# Fitting an antibody to a helix of ribosomal protein uL29

How does a binder grip a helix whose few greasy side chains lie among charged and polar ones? Covering nonpolar surface is favorable, but any polar group buried along the way gives up its water and needs a new partner. That is the problem posed by large ribosomal subunit protein uL29 from a Candidatus Aminicenantes bacterium.

Target: MKAKEIRAMPQSEIESKISEFQDKLFKQRIQKSLGQTENPYKIKQTKKDIARLLTILAEKRSENGESEPNTKNTPTGKEK

Starting antibody Fv: VH: DVQLQESGPSLVKPSQTLSLTCSVTGDSITSGYWSWIRKFPGNRLEYMGYVHGDGSTYYNPSLKSRISITRDTSKNQYYLDLNSVTTEDTATYYCANTVRGYWGQGTLVTVSA VL: DIVLTQSPATLSVTPGNSVSLSCRASQSVSNLLHWYQQKSHESPRLLIKAATTLESGIPSRFSGSGSGTDFTLSINSVETEDFGMYFCQQLSSYHETFGGGTKLEIK

Here is the predicted structure of the unmutated complex.
């Protein structure tokens, strides 16, 4: 998935997609362990998609002031 | 020959943290899915979660934020922490690699005042 | 959650006869289903992996069939050592689930 597409999604949809792709990754790894797939590129691509989704989710949460400690002073969104 | 063995207390008081260790021999925990599963009185099995060899984790939503599964690759061990236990957490706890079908012996943990 | 429903709950059989145990999934799990035997005070023993593949060291009287939502464990000519609990496990999702089990007992 492209980052632009993910940024257009609401936070709840991003969270749902992460769960979907974690399930996909699990299935791909299980199938590989059982000798049922020979395409390791699919696992790598799914991992990349999950990482991208997580990164953008963290960005959206930070913009909303959720969960992450902020080491910057909050005094001013007013920079000239 | 792969062996998994649970260790930890057999009795825990309500509101305390249940902590178990799984020692793995014959295989490295740096790959694969390493899980905790519990069997309640009445023989119902519940999948609690895993830590993967890449460090990623999954936790059963029914355990909410009470569960943590961690590992120490230098000791080839992984761990269960279950916070704020109640008598409903009394069960036999297994460590397992369910993909490969490897299970520990199981350890009965009783939660009692 | 993917619900696995095993039937019957208890199966009584005379040694030498053959039996079939059922596991039904609430949604497709493709072939990502394992079968286990568990005797009293023992850890689960993997019998069949991926619905149909006999695990190394398991007697050939055990076999698995099915895919999708309907799975069967068959035991040809049951021996006295086969009595105990049998359960299925799905691995198509990282939220793995287990069947309620079938108790195989002597008739």
């Amino acid at each position: 998935m492209k980052a632009k597409e993910i940024r257009a999604m609401p936070q709840s949809e991003i969270e749902s997609k992460i769960s979907e792709f974690q399930d996909k990754l699990f299935k791909q790894r299980i199938q590989k362990s059982l000798g049922q797939t020979e395409n390791p590129y699919k696992i790598k691509q799914t991992k990349k998609d999950i990482a991208r989704l997580l990164t953008i989710l963290a960005e959206k949460r930070s913009e909303n002031g959720e969960s992450e400690p902020n080491t910057k002073n909050t005094p001013t969104g007013k920079e000239k | 020959d792969v062996q998994l063995q649970e260790s930890g207390p057999s009795l825990v008081k309500p509101s305390q943290t249940l902590s178990l260790t799984c020692s793995v021999t014959g295989d490295s925990i740096t790959s694969g899915y390493w899980s905790w599963i519990r069997k309640f009185p009445g023989n119902r099995l519940e999948y609690m979660g895993y830590v993967h060899g890449d460090g990623s984790t999954y936790y059963n939503p029914s355990l909410k934020s009470r569960i943590s599964i961690t590992r120490d690759t230098s000791k080839n061990q992984y761990y269960l922490d279950l916070n704020s236990v109640t008598t409903e957490d009394t069960a036999t706890y297994y460590c397992a690699n369910t993909v490969r079908g490897y299970w520990g012996q199981g350890t009965l943990v009783t939660v009692s005042a | 959650d993917i619900v696995l429903t095993q039937s019957p709950a208890t199966l009584s059989v005379t040694p030498g006869n053959s039996v079939s145990l059922s596991c039904r999934a609430s949604q497709s799990v493709s072939n990502l289903l394992h079968w286990y035997q568990q005797k009293s005070h023992e850890s689960p023993r993997l019998l069949i992996k991926a619905a149909t593949t006999l695990e190394s060291g398991i007697p050939s009287r055990f076999s698995g069939s099915g895919s999708g939502t309907d799975f069967t464990l068959s035991i040809n000519s049951v021996e006295t050592e086969d009595f105990g609990m049998y359960f299925c496990q799905q691995l198509s999702s990282y939220h793995e689930t287990f069947g309620g089990g079938t108790k195989l007992e002597i008739k």

All structures and binding effects here come from computation, and none is an experimental finding. H: and L: mark the binder's heavy and light chains, and unprefixed residues belong to the target. Numbering runs sequentially along each chain, without an antibody numbering scheme.

The starting design gathers around F26, R29 and I30, while its CDR-L3 loop reaches S19, Q22 and D23. It is our first lead, and each variant is built on and compared with the current lead.

## H:V99D

Problem: Is H:V99D, in CDR-H3, a neutral change as far as binding goes?

Solution: No, it is predicted to be detrimental. The valine rests against I30, whereas the aspartate variant cannot be placed reliably on the target. A carboxylate is probably a poor neighbor for this hydrocarbon side chain, so valine stays.

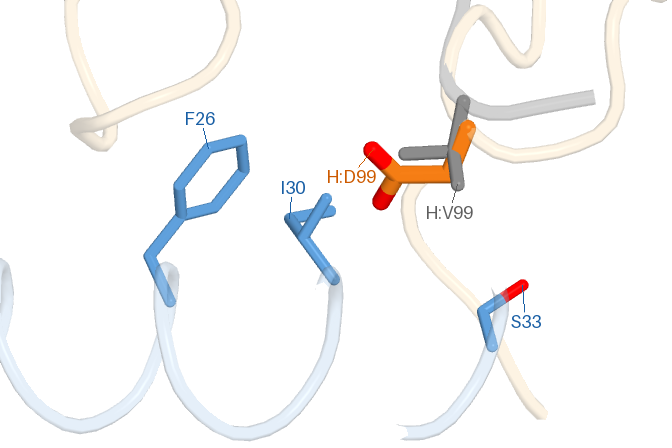
H:V99D overlaid on the earlier pose near F26, I30 and S33, with the old side chain gray, the new one orange and target residues blue. Only one of the repeated predictions is pictured each time, with dashes for its possible hydrogen bonds; a bond that most other predictions lack is treated as absent in the text.

## H:Y59H

Problem: With H:Y59H, in CDR-H2, is binding tightened or loosened?

Solution: Seemingly neither, in the prediction. Neither tyrosine nor histidine makes a lasting target contact here, which may be why the exchange matters so little. The current lead is unchanged.

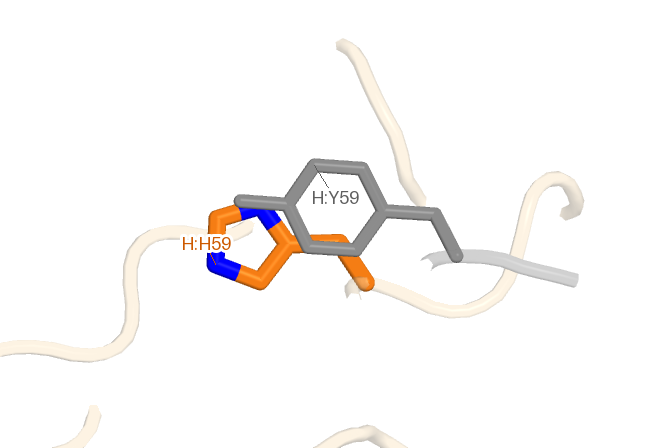
H:Y59H, with no target residue close enough to draw.

## H:Y33T

Problem: Does the H:Y33T variant outperform the current lead at binding?

Solution: No, it is predicted to underperform. This CDR-H1 tyrosine lies against F26, R29 and I30 and hydrogen-bonds to R29. With threonine, no trustworthy pose emerges. The short, polar side chain plausibly covers too little of the patch, and tyrosine is retained.

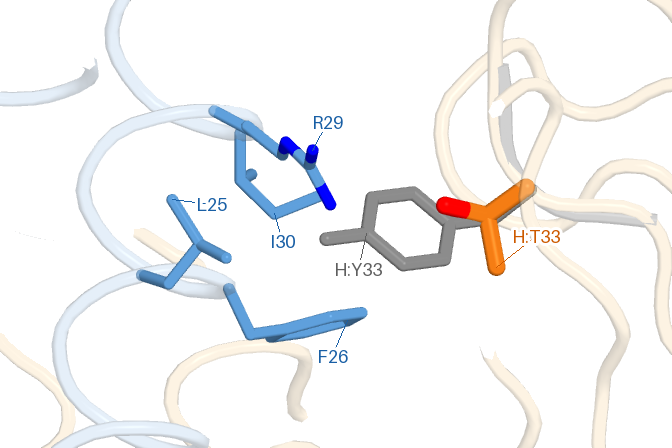
H:Y33T overlaid on the earlier pose near L25, F26, R29 and I30.

## H:Y33I and L:S93R

Problem: Do H:Y33I and L:S93R together compromise binding?

Solution: No, predicted binding is intact, at about the same level. Isoleucine keeps only the F26 contact, while the CDR-L3 arginine replaces serine's hydrogen bond to D23 with packing and a salt bridge. Elsewhere, H:D54 pairs with K47, H:S56 hydrogen-bonds to R29 and H:Y59 meets K72. Gains may offset losses, and neither substitution is carried forward.

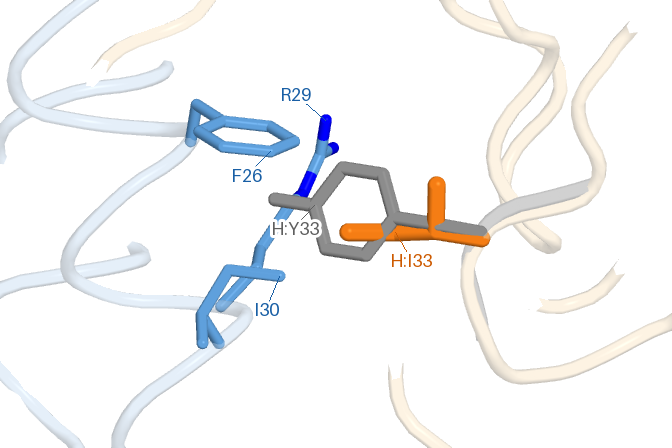
H:Y33I near F26, R29 and I30, with the old binder overlaid on the new pose.

## H:Y59H and L:Y94L

Problem: Assuming a variant with H:Y59H and L:Y94L were built, would it beat the current lead at binding?

Solution: Most likely yes, according to the prediction. In CDR-L3, leucine gives up tyrosine's hydrogen bonds to S19 but keeps the packing against Q22, D23 and F26 and the backbone bond to D23. The target's tail now joins in: H:H59 and H:T57 hydrogen-bond to the K72 backbone, and the H:H59 backbone bonds to N73.

The histidine alone made little difference, so the gain could come from leucine or from the combination. Both enter the current lead.

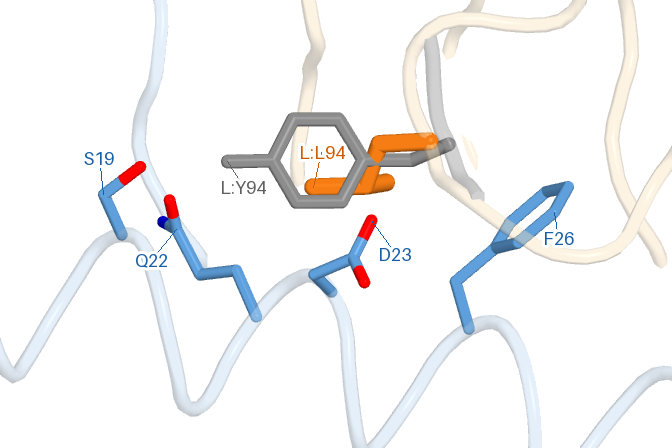
L:Y94L near S19, Q22, D23 and F26, with the old binder overlaid on the new pose.

## L:H95P

Problem: Is L:H95P a neutral change for binding?

Solution: No, it is predicted to be highly beneficial. Neither residue holds a steady target contact, yet the interface rearranges. H:Y50 and the H:T57 backbone gain hydrogen bonds to Q22, and H:T57 bonds to the T74 backbone. H:Y33 loses its bond to R29, and L:L94 stops packing against Q22 and D23.

Proline restricts backbone motion, so it may act indirectly by shaping CDR-L3. This variant becomes the current lead.

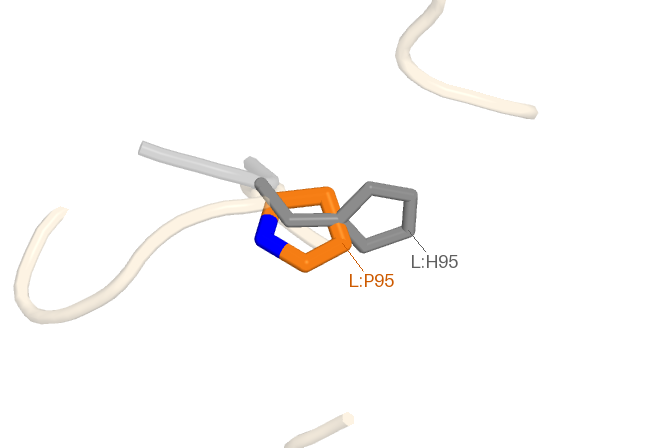
L:H95P, with no target residue within drawing range.

## H:H59F and L:S30R

Problem: With H:H59F and L:S30R, is binding tightened or loosened?

Solution: Greatly loosened, by the look of the prediction. Phenylalanine preserves the K72 packing and backbone bond to N73, but its ring cannot make histidine's hydrogen bond to N73. In CDR-L1, serine grazes K27 and Q31, arginine grazes only Q31, and nearby L:L32 loses K27. The missing bond or the extra positive charge near a lysine could be responsible. Both substitutions are dropped.

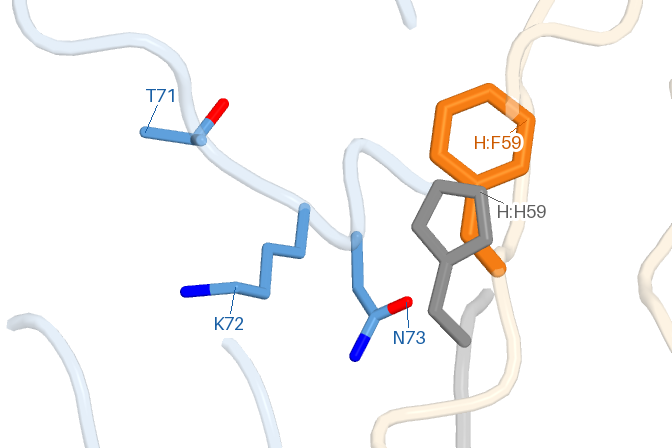
H:H59F beside T71, K72 and N73.

## H:H59Y and L:S92N

Problem: Does the variant with H:H59Y and L:S92N outperform the current lead?

Solution: No, its computed binding is weaker. In CDR-L3, asparagine turns a glancing contact with K27 into packing and a hydrogen bond. Tyrosine, however, keeps only the backbone bond to N73, losing histidine's side-chain bond and K72 contact. The L:S93 bond to D23 and a salt bridge from framework residue H:R71 to E79 also disappear. Blame cannot be apportioned, and neither change is kept.

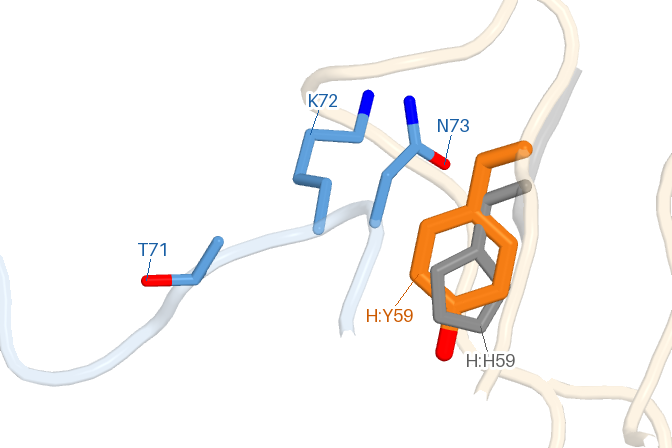
H:H59Y beside T71, K72 and N73.

## H:Y33F

Problem: Tell me if H:Y33F compromises binding.

Solution: Yes, predicted binding is severely compromised. Tyrosine covers F26, R29 and I30, while the phenylalanine variant finds no convincing pose. Only a hydroxyl is removed, but the current lead already lacks its hydrogen bond to R29, and isoleucine was tolerated in an earlier pair. The contacts do not explain this loss, and tyrosine stays.

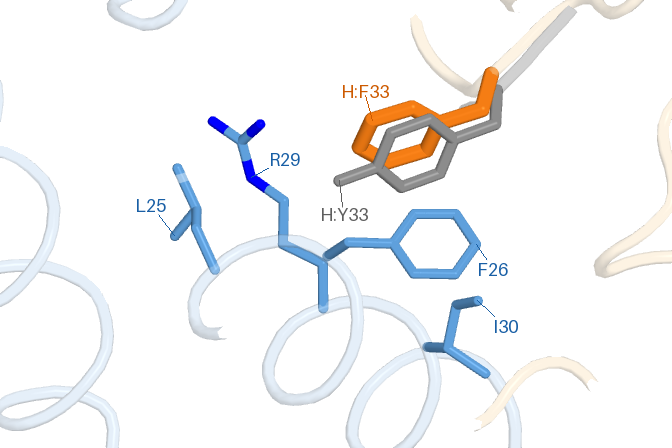
H:Y33F overlaid on the earlier pose near L25, F26, R29 and I30.

## H:Y50F

Problem: If the H:Y50F variant were built, would it beat the current lead at binding?

Solution: Probably not; it is expected to fall short. The CDR-H2 ring still meets F26, but its hydrogen bond to Q22 goes with the hydroxyl. H:T57 also loses bonds to Q22 and the T74 backbone. The hydroxyl appears to support a wider polar network, so we keep it.

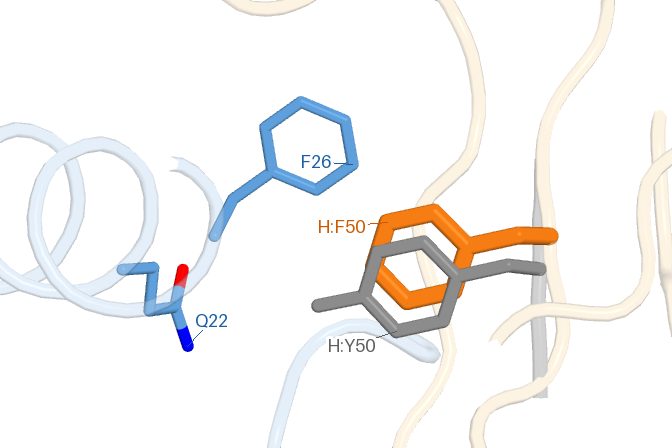
H:Y50F beside Q22 and F26.

## H:D54N

Problem: Is H:D54N, in CDR-H2, neutral for binding?

Solution: No, it is modelled as highly detrimental. Aspartate forms a salt bridge with R29 and sits against G77. Asparagine merely brushes R29 and the tail from T76 to E79. Because the side chains are similar in size, the lost charge is the likely cause. Aspartate remains.

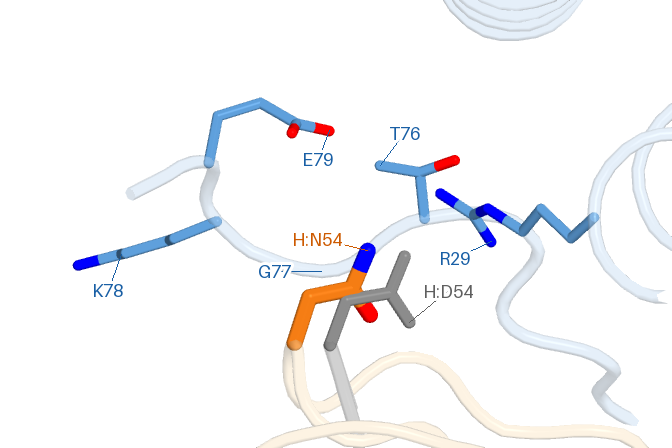
H:D54N near R29, T76, G77, K78 and E79.

## L:S93R

Problem: With L:S93R alone, is binding tightened or loosened?

Solution: Sharply loosened, the prediction suggests. Arginine again trades serine's hydrogen bond to D23 for a salt bridge, but H:Y50 and H:T57 lose their bonds to Q22, and H:S56 leaves P75. The longer side chain may disturb a fit that the starting design, where it was tolerated alongside H:Y33I, did not have. Serine stays.

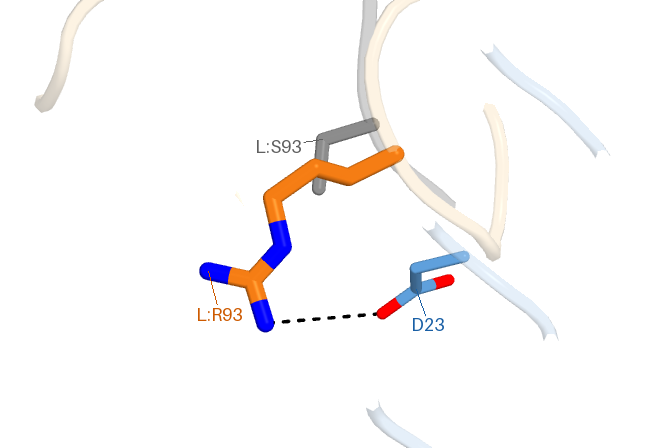
L:S93R beside D23.

## H:V99I and L:L32E

Problem: Does the variant with H:V99I and L:L32E outperform the current lead?

Solution: No, it is predicted to bind far less well. Valine touches I30 and the CDR-L1 leucine lies against K27 and Q31, but the variant has no dependable pose. Isoleucine might crowd I30, or glutamate might pay too much to shed water, even near a lysine. We cannot separate the effects, and both are discarded.

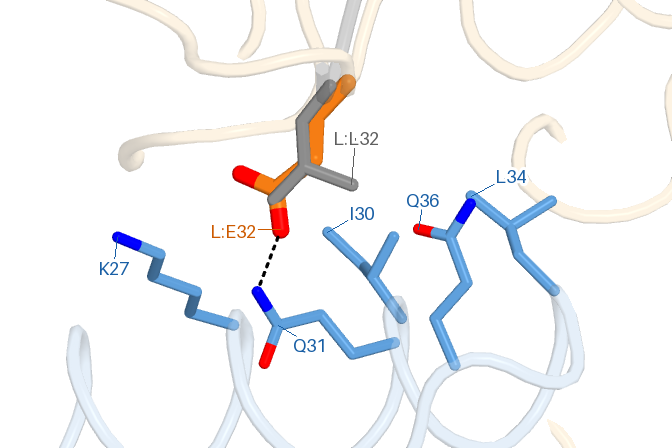
L:L32E near K27, I30, Q31, L34 and Q36.

## L:E96S

Problem: Does L:E96S, in CDR-L3, compromise binding?

Solution: It doesn't; it strengthens predicted binding. Glutamate presses against F26, whereas serine makes no persistent target contact, and L:L94 regains its packing against Q22. Removing a charge from beside a nonpolar ring plausibly outweighs the lost contact. This variant becomes the current lead.

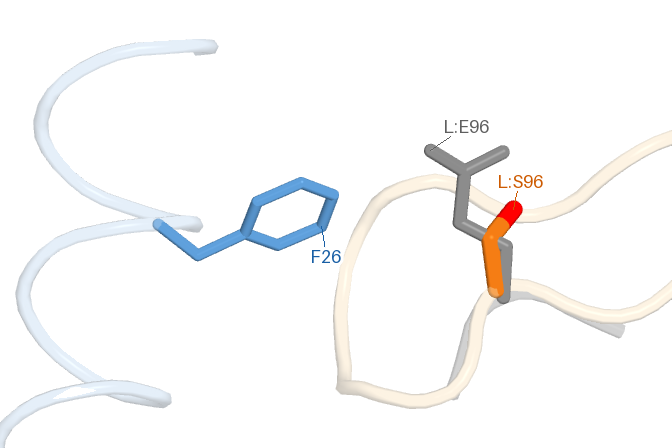
L:E96S beside F26.

## L:S92E

Problem: Assuming the L:S92E variant were built, would it beat the current lead at binding?

Solution: Probably not; they are predicted to be about even. Serine only skims K27, while glutamate lies against it and forms a salt bridge. However, L:S93 loses its hydrogen bond to D23, as it did in the variant containing L:S92N. The gain and loss may cancel, and serine is retained.

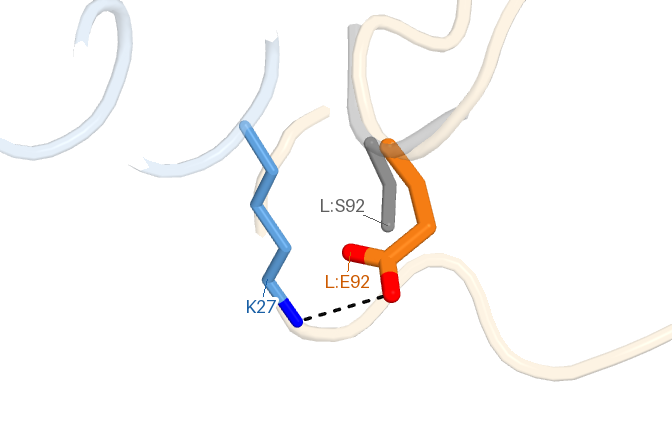
L:S92E beside K27.

## The resulting design

The best design carries H:Y59H, L:Y94L, L:H95P and L:E96S. It is predicted to bind far better than the start, with moderate confidence in the modelled interface.

Final sequence: VH: DVQLQESGPSLVKPSQTLSLTCSVTGDSITSGYWSWIRKFPGNRLEYMGYVHGDGSTYHNPSLKSRISITRDTSKNQYYLDLNSVTTEDTATYYCANTVRGYWGQGTLVTVSA VL: DIVLTQSPATLSVTPGNSVSLSCRASQSVSNLLHWYQQKSHESPRLLIKAATTLESGIPSRFSGSGSGTDFTLSINSVETEDFGMYFCQQLSSLPSTFGGGTKLEIK

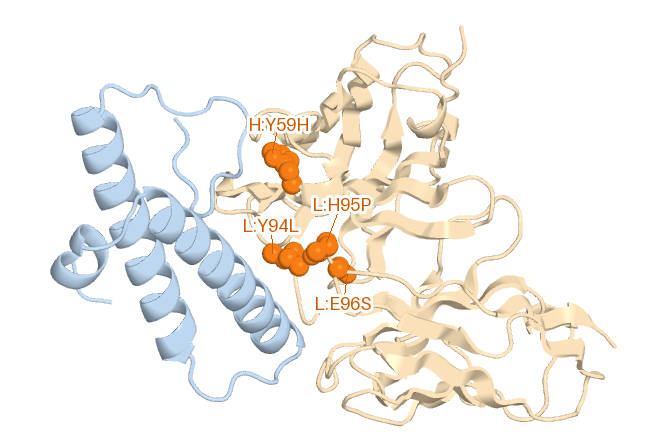
The whole final complex, with the target pale blue, the binder pale orange and side chains that differ from the start as orange spheres.

## What this target wants

The predictions favor uncharged cover for F26 and I30, supplied by H:Y33, H:Y50, H:V99, L:L91 and L:L94, with L:L32 against K27 and Q31. Around that patch they favor specific polar partners: a negative charge at H:D54 for R29, the H:Y50 hydroxyl for Q22 and small L:S93 for D23. H:T57 and H:H59 hydrogen-bond to the tail, although histidine's own contribution remains uncertain. CDR-L3 does best with L:P95 and L:S96, neither of which steadily touches the target.

The predictions argue against carboxylates beside F26 or I30, against replacing H:Y33 or H:Y50 with phenylalanine, and against neutralizing H:D54. New salt bridges to D23 or K27 bring no predicted gain in variants where other contacts give way, so judge each substitution by its effect on the whole interface.